Side-chain changes in a minibinder for a HIT family protein

The starting design is a 79-residue minibinder that lays two helices across a HIT family protein from the Rhizobium/Agrobacterium group. The structures are computed, and every effect on binding is a judgement from a predicted model of the interface, not a measurement.

Target sequence: MNFEDDCIFCRITSRRSPALIVYESTHFICFFPIKPDVYGHILIVSRNHYPDLEHSPPDIGSDLFATVRTLFDRCRKRIQATGFNLLAANGTSAGQSVDHLHFHFLPRLDNDGLDAWPVFPSISPNLTELFELLSGQDGDA

Starting binder: MSEEERRRLLREVERGYREGFREIERKPREFGRKYREFVRRGGHKDPEAFREIMREYFEIMREYRRLHEEFERLRRELQ

The two are predicted to dock like this:
């Protein structure tokens, strides 16, 4: 089991630091962030220290989706959420600040006045070229 | 400072943090009860009322953040 003593998420998942833990699954521990963006904001954090998605086991994804469904059902029933955002920042360019696999679960209410989708600059790519670059099979290289 | 005294001080820091955390832990639950009543009366459908009650929630979470950051600073200094 991977563990990094200087990683705050490792200390939380191993119970070496306290957290407001709300749910646990096979692969994840879910707790409130210290800097929430919305009421009911929950971090879904891998129990083991995987630095990012690529370093995690392939089967972690089914447990993630089961966890998200459970959290949304609770938020829908208990805090009247009508939707959610599931966000990840994988890698430095995406703004990952803790090198330990985690996801943000953001329950949403109608008219909550928040925008989880940022304004991006417009781009005009050559879609044919981009499609050809990305859609080929790995063995075509 | 002796290694024995360092370990004693670390235990005191950890005890104080757990005591402070128990007080902070109670506050989100109390807010949750307040929030459920707020929603029951339809307050969440008014964006201005929603922002107002959320200020209280975020103050609770800022207090939690301050406690956590203080503990981590002290722990590092004693390790």
């Amino acid at each position: 089991m991977n563990f990094e003593d200087d990683c705050i998420f490792c200390r939380i998942t191993s119970r070496r630091s306290p957290a407001l833990i709300v749910y646990e699954s096979t692969h994840f521990i879910c707790f409130f962030p210290i800097k929430p963006d919305v009421y009911g904001h929950i971090l879904i954090v891998s129990r083991n220290h995987y630095p990012d998605l690529e370093h995690s086991p392939p089967d972690i994804g089914s447990d993630l989706f089961a966890t998200v469904r459970t959290l949304f059902d609770r938020c829908r029933k208990r805090i009247q959420a009508t939707g959610f955002n599931l966000l990840a920042a994988n890698g430095t360019s995406a703004g990952q600040s803790v090198d330990h696999l985690h996801f943000h679960f953001l329950p949403r209410l109608d008219n909550d006045g928040l925008d989880a989708w940022p304004v991006f600059p417009s781009i005009s790519p050559n879609l044919t070229e981009l499609f050809e670059l990305l859609s080929g099979q790995d063995g075509d290289a | 400072m002796s290694e024995e005294e360092r370990r004693r001080l670390l235990r005191e820091v950890e005890r104080g943090y757990r005591e402070g955390f128990r007080e902070i832990e109670r506050k989100p639950r109390e807010f949750g009860r307040k929030y459920r009543e707020f929603v029951r009366r339809g307050g969440h459908k008014d964006p201005e009322a929603f922002r107002e009650i959320m200020r209280e929630y975020f103050e609770i979470m800022r207090e939690y953040r301050r406690l956590h950051e203080e503990f981590e600073r002290l722990r590092r200094e004693l390790q």

On helix 1, Tyr17, Phe21 and Glu25 cover the target loop from Pro18 to Leu20, while Phe31 and Tyr35 meet target Tyr39. Helix 2 runs Met54, Tyr57, Phe58, Met61, Tyr64, Arg65 and His68 along the target stretch from Ile34 to Tyr39, and its Glu72 forms a salt bridge with target Arg11. Each mutant is built from, and compared with, the best design so far, called the current lead. All substitutions are in the binder.

Mutant 1. With Tyr35→Gln and Tyr64→Phe, the binder is predicted to bind far more weakly. Tyr35 normally rests against target Tyr39 and Ile79, and Tyr64 against target Ile34, but the mutant cannot be placed reliably. Phenylalanine keeps the ring while glutamine gives it up, so position 35 is the likelier cause, though the pair cannot be separated.

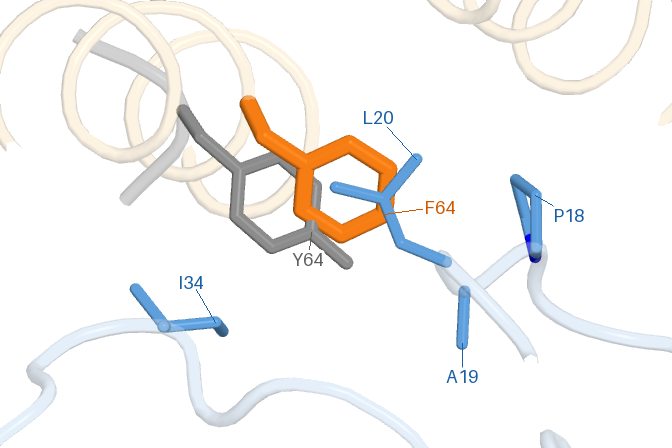
Tyr64→Phe near target Pro18, Ala19, Leu20 and Ile34, with the old side chain in gray, the new one in orange and target residues in blue. Throughout, dashed lines are the polar contacts of just the one model drawn; the description keeps to bonds found in a majority of the models.

Mutant 2. Glu25→Lys with Glu72→Gln gives a much lower predicted affinity. In the lead, Glu25 touches target Leu20, and Glu72 pairs with target Arg11 and hydrogen-bonds to target Ser17. No dependable pose emerges for the mutant. Both substitutions make the binder more positive, which may suit this arginine-bearing part of the target poorly.

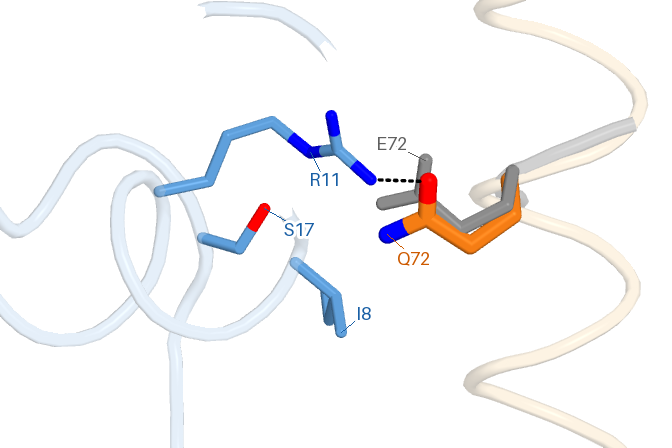
Glu72→Gln beside target Ile8, Arg11 and Ser17.

Mutant 3. Arg18→Phe and Pro28→His are expected to help greatly. Arg18 has no lasting contact, whereas Phe18 sits against target Pro18. Pro28 only grazes target Leu20, whereas His28 engages both it and target Phe32. Elsewhere, Phe50 gains target Leu109 and Arg75 loses its packing with target Arg11. The new rings plausibly cover more nonpolar surface, and removing a proline may steady helix 1. Both substitutions carry forward in the new lead.

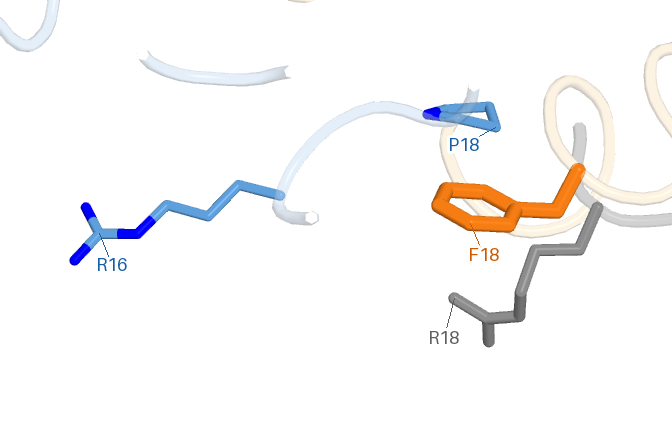
Arg18→Phe beside target Arg16 and Pro18.

Mutant 4. For Phe21→Gln plus Tyr57→Arg, the predicted effect is strongly negative. Phe21 spans target Pro18, Ala19 and Leu20, and Tyr57 lies against target Pro36 and Tyr39. With a polar and a charged side chain in their places, the model finds no convincing arrangement, perhaps because both helices lose nonpolar contact at once.

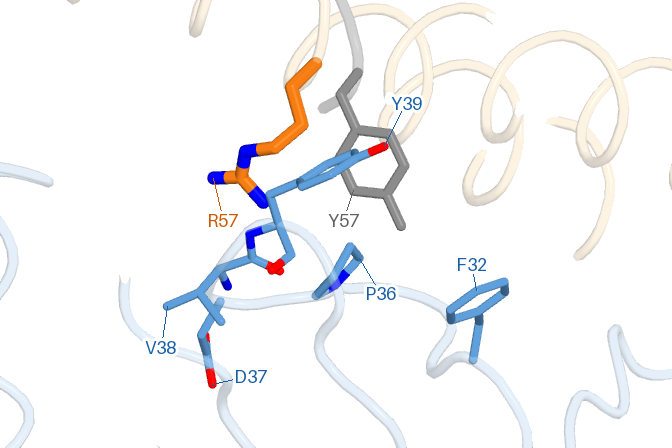
Tyr57→Arg near target Phe32 and the loop from Pro36 to Tyr39.

Mutant 5. The pair Phe18→Asn and Phe21→Gln is predicted to bind more weakly. Asn18 lets go of target Pro18, while Gln21 keeps target Leu20 and hydrogen-bonds to the backbone of target Ala19. Tyr64 and Glu72 also gain hydrogen bonds, but these apparently do not repay the lost packing. Since Gln21 is compatible with a defined pose here, Arg57 probably contributes to the larger drop in mutant 4.

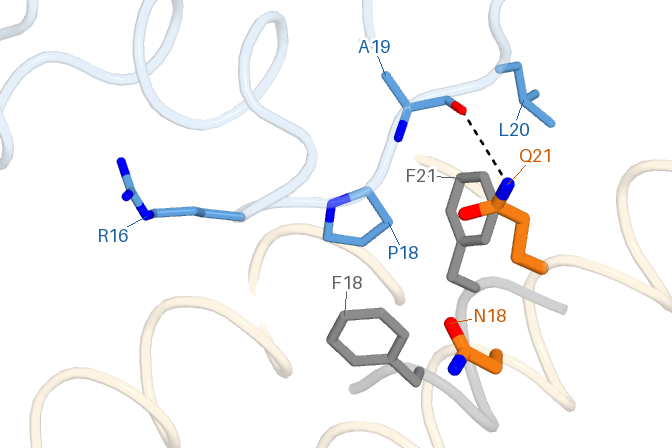
Phe21→Gln and Phe18→Asn against target Arg16, Pro18, Ala19 and Leu20.

Mutant 6. Phe18→Leu with Glu72→Asp leaves predicted affinity about the same, and the lead is kept. Leu18 still contacts target Pro18, suggesting that an aliphatic side chain can serve there. The shorter Asp72 loses the salt bridge to target Arg11, so that bridge looks dispensable, although a new hydrogen bond from Tyr35 to the backbone of target Ile79 may compensate.

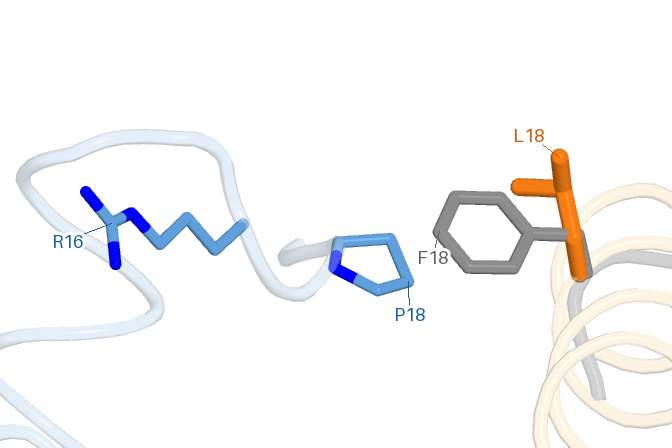
Phe18→Leu beside target Arg16 and Pro18.

Mutant 7. Phe21→Leu and Phe58→Glu are expected to hurt badly. Leu21 holds only target Leu20, giving up Pro18 and Ala19. Phe58 covers target Pro36, Asp37 and Val38, but Glu58 makes no consistent contact, and His68 also loses target Ile8 and Ile34. A carboxylate is probably a poor match for nonpolar residues flanking an aspartate.

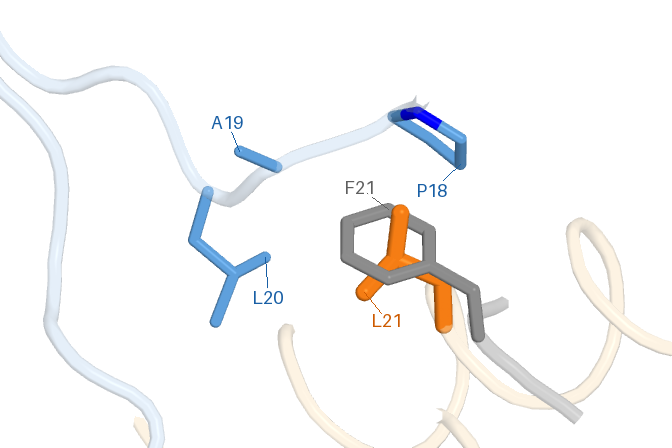
Phe21→Leu against target Pro18, Ala19 and Leu20.

Mutant 8. Predicted affinity is lower with Tyr35→Gly and Phe50→Leu. Gly35 loses target Ile79 and merely brushes target Tyr39, while Leu50 keeps target Leu109 but loses Asp112. Binder Arg36 also ends up near the like-charged target Arg78. Glycine removes a whole side chain and tends to loosen helices, so it may be the costlier change.

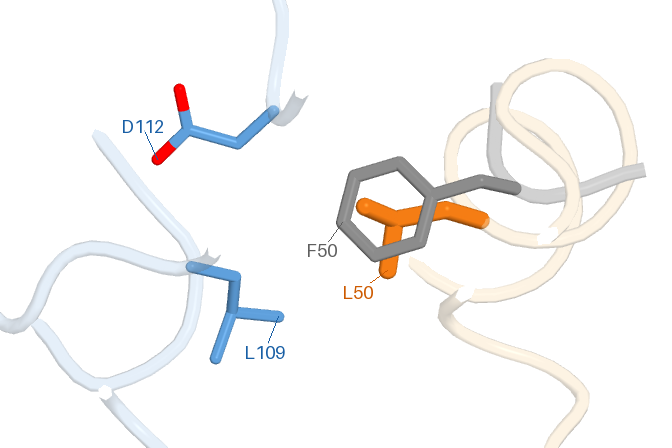
Phe50→Leu near target Leu109 and Asp112.

Mutant 9. Met54→Phe together with Tyr57→Phe is predicted to bind much more weakly. Both original residues touch target Tyr39, with Tyr57 also reaching target Pro36, and the mutant's position on the target is uncertain. A rigid ring may not fit where flexible methionine does, or the tyrosine hydroxyl may matter; the contacts do not settle it.

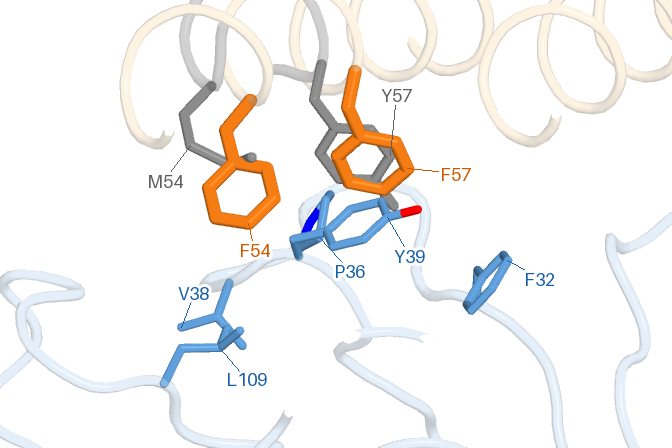
Tyr57→Phe and Met54→Phe near target Phe32, Pro36, Val38, Tyr39 and Leu109.

Mutant 10. The predicted effect of Tyr17→Ser and Glu72→Tyr is negative. Ser17 still touches target Pro18, though with a much smaller side chain. Tyr72 gives up the salt bridge to target Arg11, and Phe58 slips off target Asp37 and Val38. Mutant 6 tolerates losing that bridge, so the smaller residue 17, the lost negative charge or the shifted packing seem better explanations.

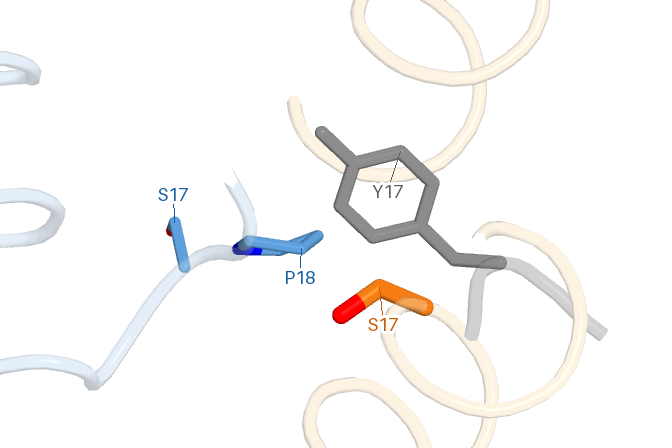
Tyr17→Ser beside target Ser17 and Pro18.

Mutant 11. Tyr35→Pro with Phe58→Tyr makes predicted affinity far lower. The lead's contacts from Tyr35 to target Tyr39 and Ile79, and from Phe58 to target Pro36 through Val38, give way to an unresolved pose. Proline removes the ring and probably distorts helix 1, so this says little about the extra hydroxyl at 58.

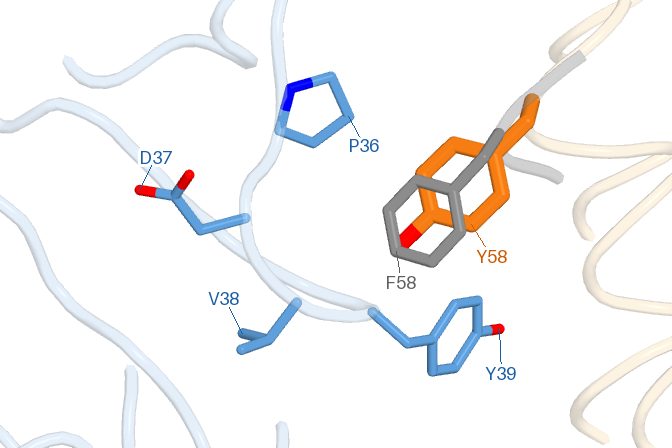
Phe58→Tyr beside target Pro36, Asp37, Val38 and Tyr39.

Mutant 12. Phe21→Thr and Glu69→Met have essentially no predicted effect, so the lead stays. Thr21 retains target Pro18 but loses Ala19 and Leu20. Glu69 only skims target Lys35, and Met69 has no regular contact. The contacts do not explain why this is tolerated, but it cautions against blaming the earlier losses simply on removing Phe21.

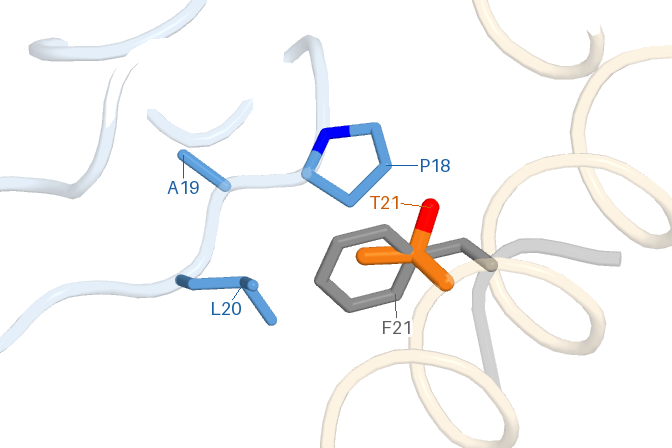
Phe21→Thr against target Pro18, Ala19 and Leu20.

Mutant 13. With Phe31→His and His68→Tyr, the binder is predicted to bind more tightly. His31 makes only glancing contact with target Tyr39, where Phe31 sits firmly. Tyr68 meets target Ile8 and Ile34 just as His68 does, and its larger ring may cover them better, though the contacts show no clear gain. This becomes the current lead, with both substitutions retained.

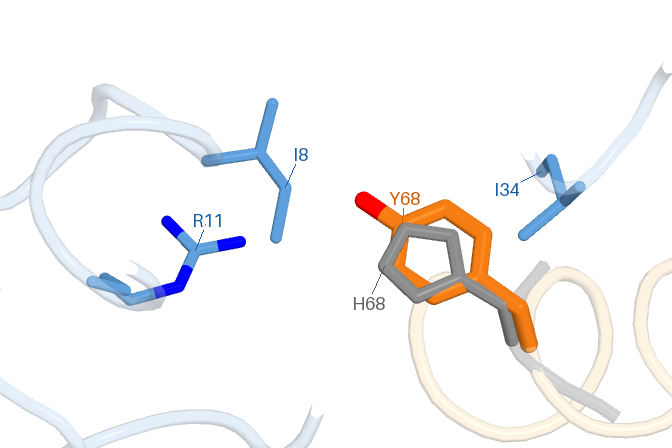
His68→Tyr near target Ile8, Arg11 and Ile34.

Mutant 14. Phe50→His plus Phe58→Val is expected to hurt severely. His50 hardly reaches target Leu109, and Val58 loses the hold that Phe58 has on target Pro36 and Val38. Valine is nonpolar but short, which suggests that position 58 needs reach as well as hydrophobicity, although the more polar residue 50 may share the cost.

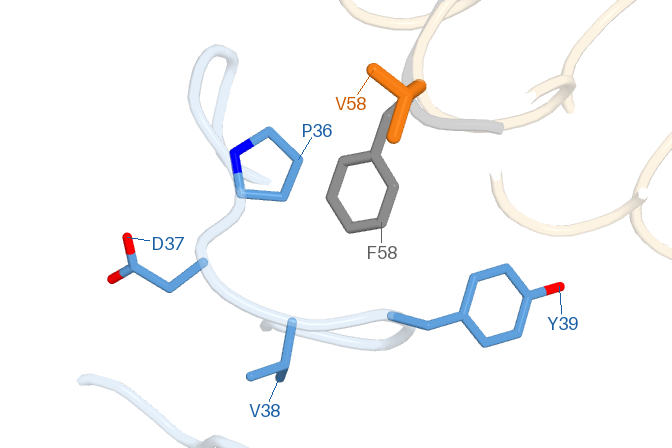
Phe58→Val beside target Pro36, Asp37, Val38 and Tyr39.

Mutant 15. His28→Leu and Tyr68→His lower the predicted affinity. Leu28 keeps target Leu20 but loses Phe32, while His68 keeps target Ile8 and Ile34. The missing ring-to-ring contact at 28 and the smaller ring at 68 are both plausible causes.

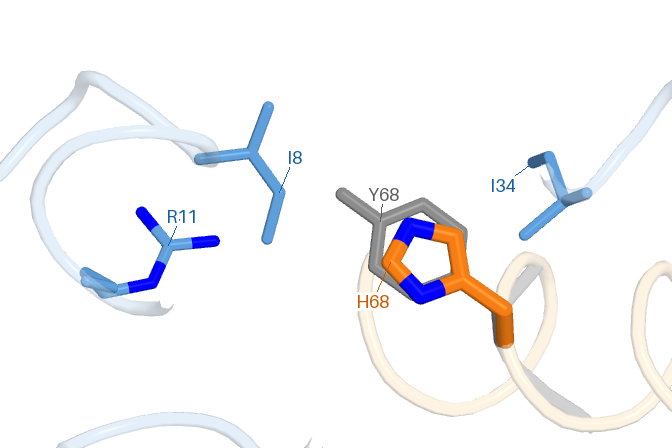
Tyr68→His near target Ile8, Arg11 and Ile34.

Mutant 16. The binder carrying His28→Met and Phe58→Glu is predicted to bind more weakly. Met28 keeps target Phe32 but loses Leu20, the reverse of Leu28, so histidine seems better shaped to span both. Glu58 again fails to engage target Pro36 and Val38, and a new hydrogen bond from His31 to target Tyr39 apparently cannot make up the difference.

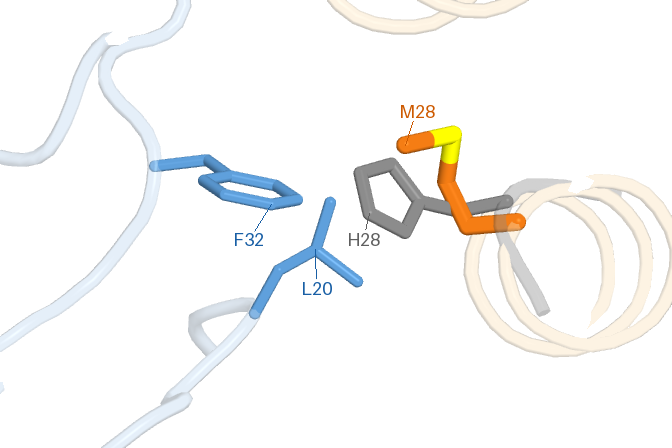
His28→Met beside target Leu20 and Phe32.

Mutant 17. Predicted affinity is practically unchanged by Tyr68→His with Phe71→Tyr, and neither is kept. His68 preserves the contacts with target Ile8 and Ile34. Phe71 has no stable partner, but Tyr71 hydrogen-bonds to target Arg11. Either that bond offsets a cost at 68, or histidine costs little and Leu28 accounts for most of the loss in mutant 15.

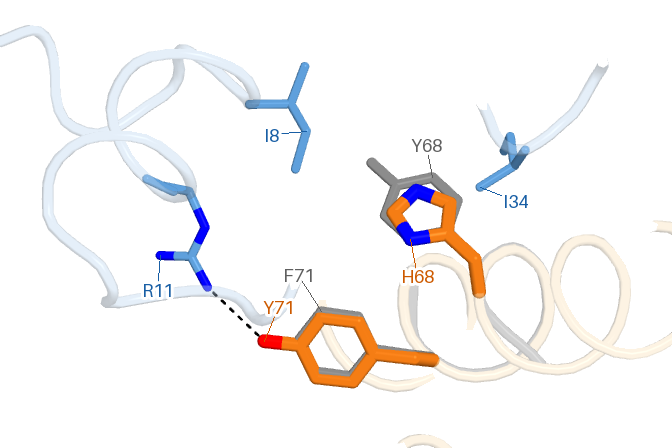
Tyr68→His and Phe71→Tyr near target Ile8, Arg11 and Ile34.

Mutant 18. For Phe21→Leu with Tyr35→Arg, the predicted effect is heavily negative. Phe21 covers target Pro18 through Leu20 and Tyr35 covers target Tyr39 and Ile79, but the mutant has no trustworthy pose. Arg35 would put a positive charge on a nonpolar patch near target Arg78, a plausible problem, although Leu21 also appears in another large loss.

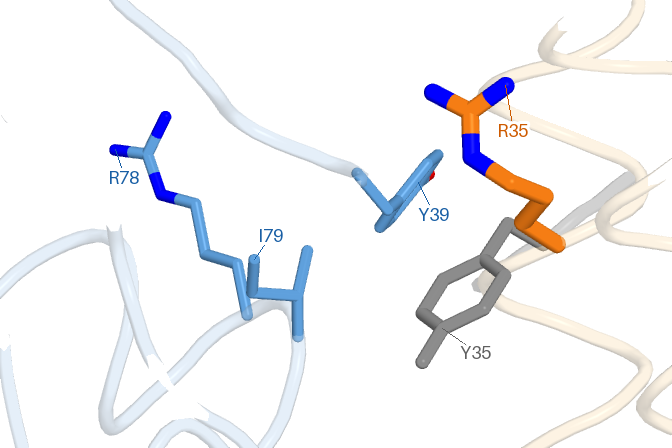
Tyr35→Arg near target Tyr39, Arg78 and Ile79, with the mutant overlaid on the earlier design's pose.

The best design overall is mutant 13, which carries Arg18→Phe, Pro28→His, Phe31→His and His68→Tyr. Its interface is modelled with confidence, and it is predicted to bind far more tightly than the starting design.

Final binder: MSEEERRRLLREVERGYFEGFREIERKHREHGRKYREFVRRGGHKDPEAFREIMREYFEIMREYRRLYEEFERLRRELQ

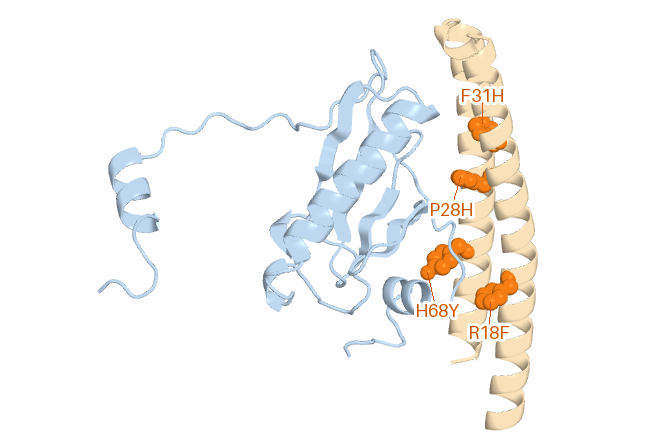
The whole final complex, with the target in pale blue, the binder in pale orange and the side chains that differ from the start as orange spheres.

The predictions favor broad nonpolar and aromatic coverage of this target's loops, with the caveat that every substitution is tested in a pair. The most consistent positions are Tyr35, against target Tyr39 and Ile79, and Phe58, against target Pro36 and Val38: every mutant altering either has lower predicted affinity. Met54 and Tyr57 beside target Tyr39 also look worth keeping, as does a hydrophobic residue at 50 facing target Leu109.

Around target Pro18, the models favor Tyr17 and a nonpolar residue at 18, either phenylalanine or leucine. His28 bridges target Leu20 and Phe32. Phe21 gives the widest coverage at its position, though threonine is tolerated. At 68, a ring suits target Ile8 and Ile34, with tyrosine possibly ahead of histidine. An acidic residue at 72 accompanies the best predictions, but its salt bridge appears optional.

The predictions argue against charged or short side chains at 58, glycine, proline, glutamine or arginine at 35, added positive charge at the interface, and trading nonpolar packing for hydrogen bonds.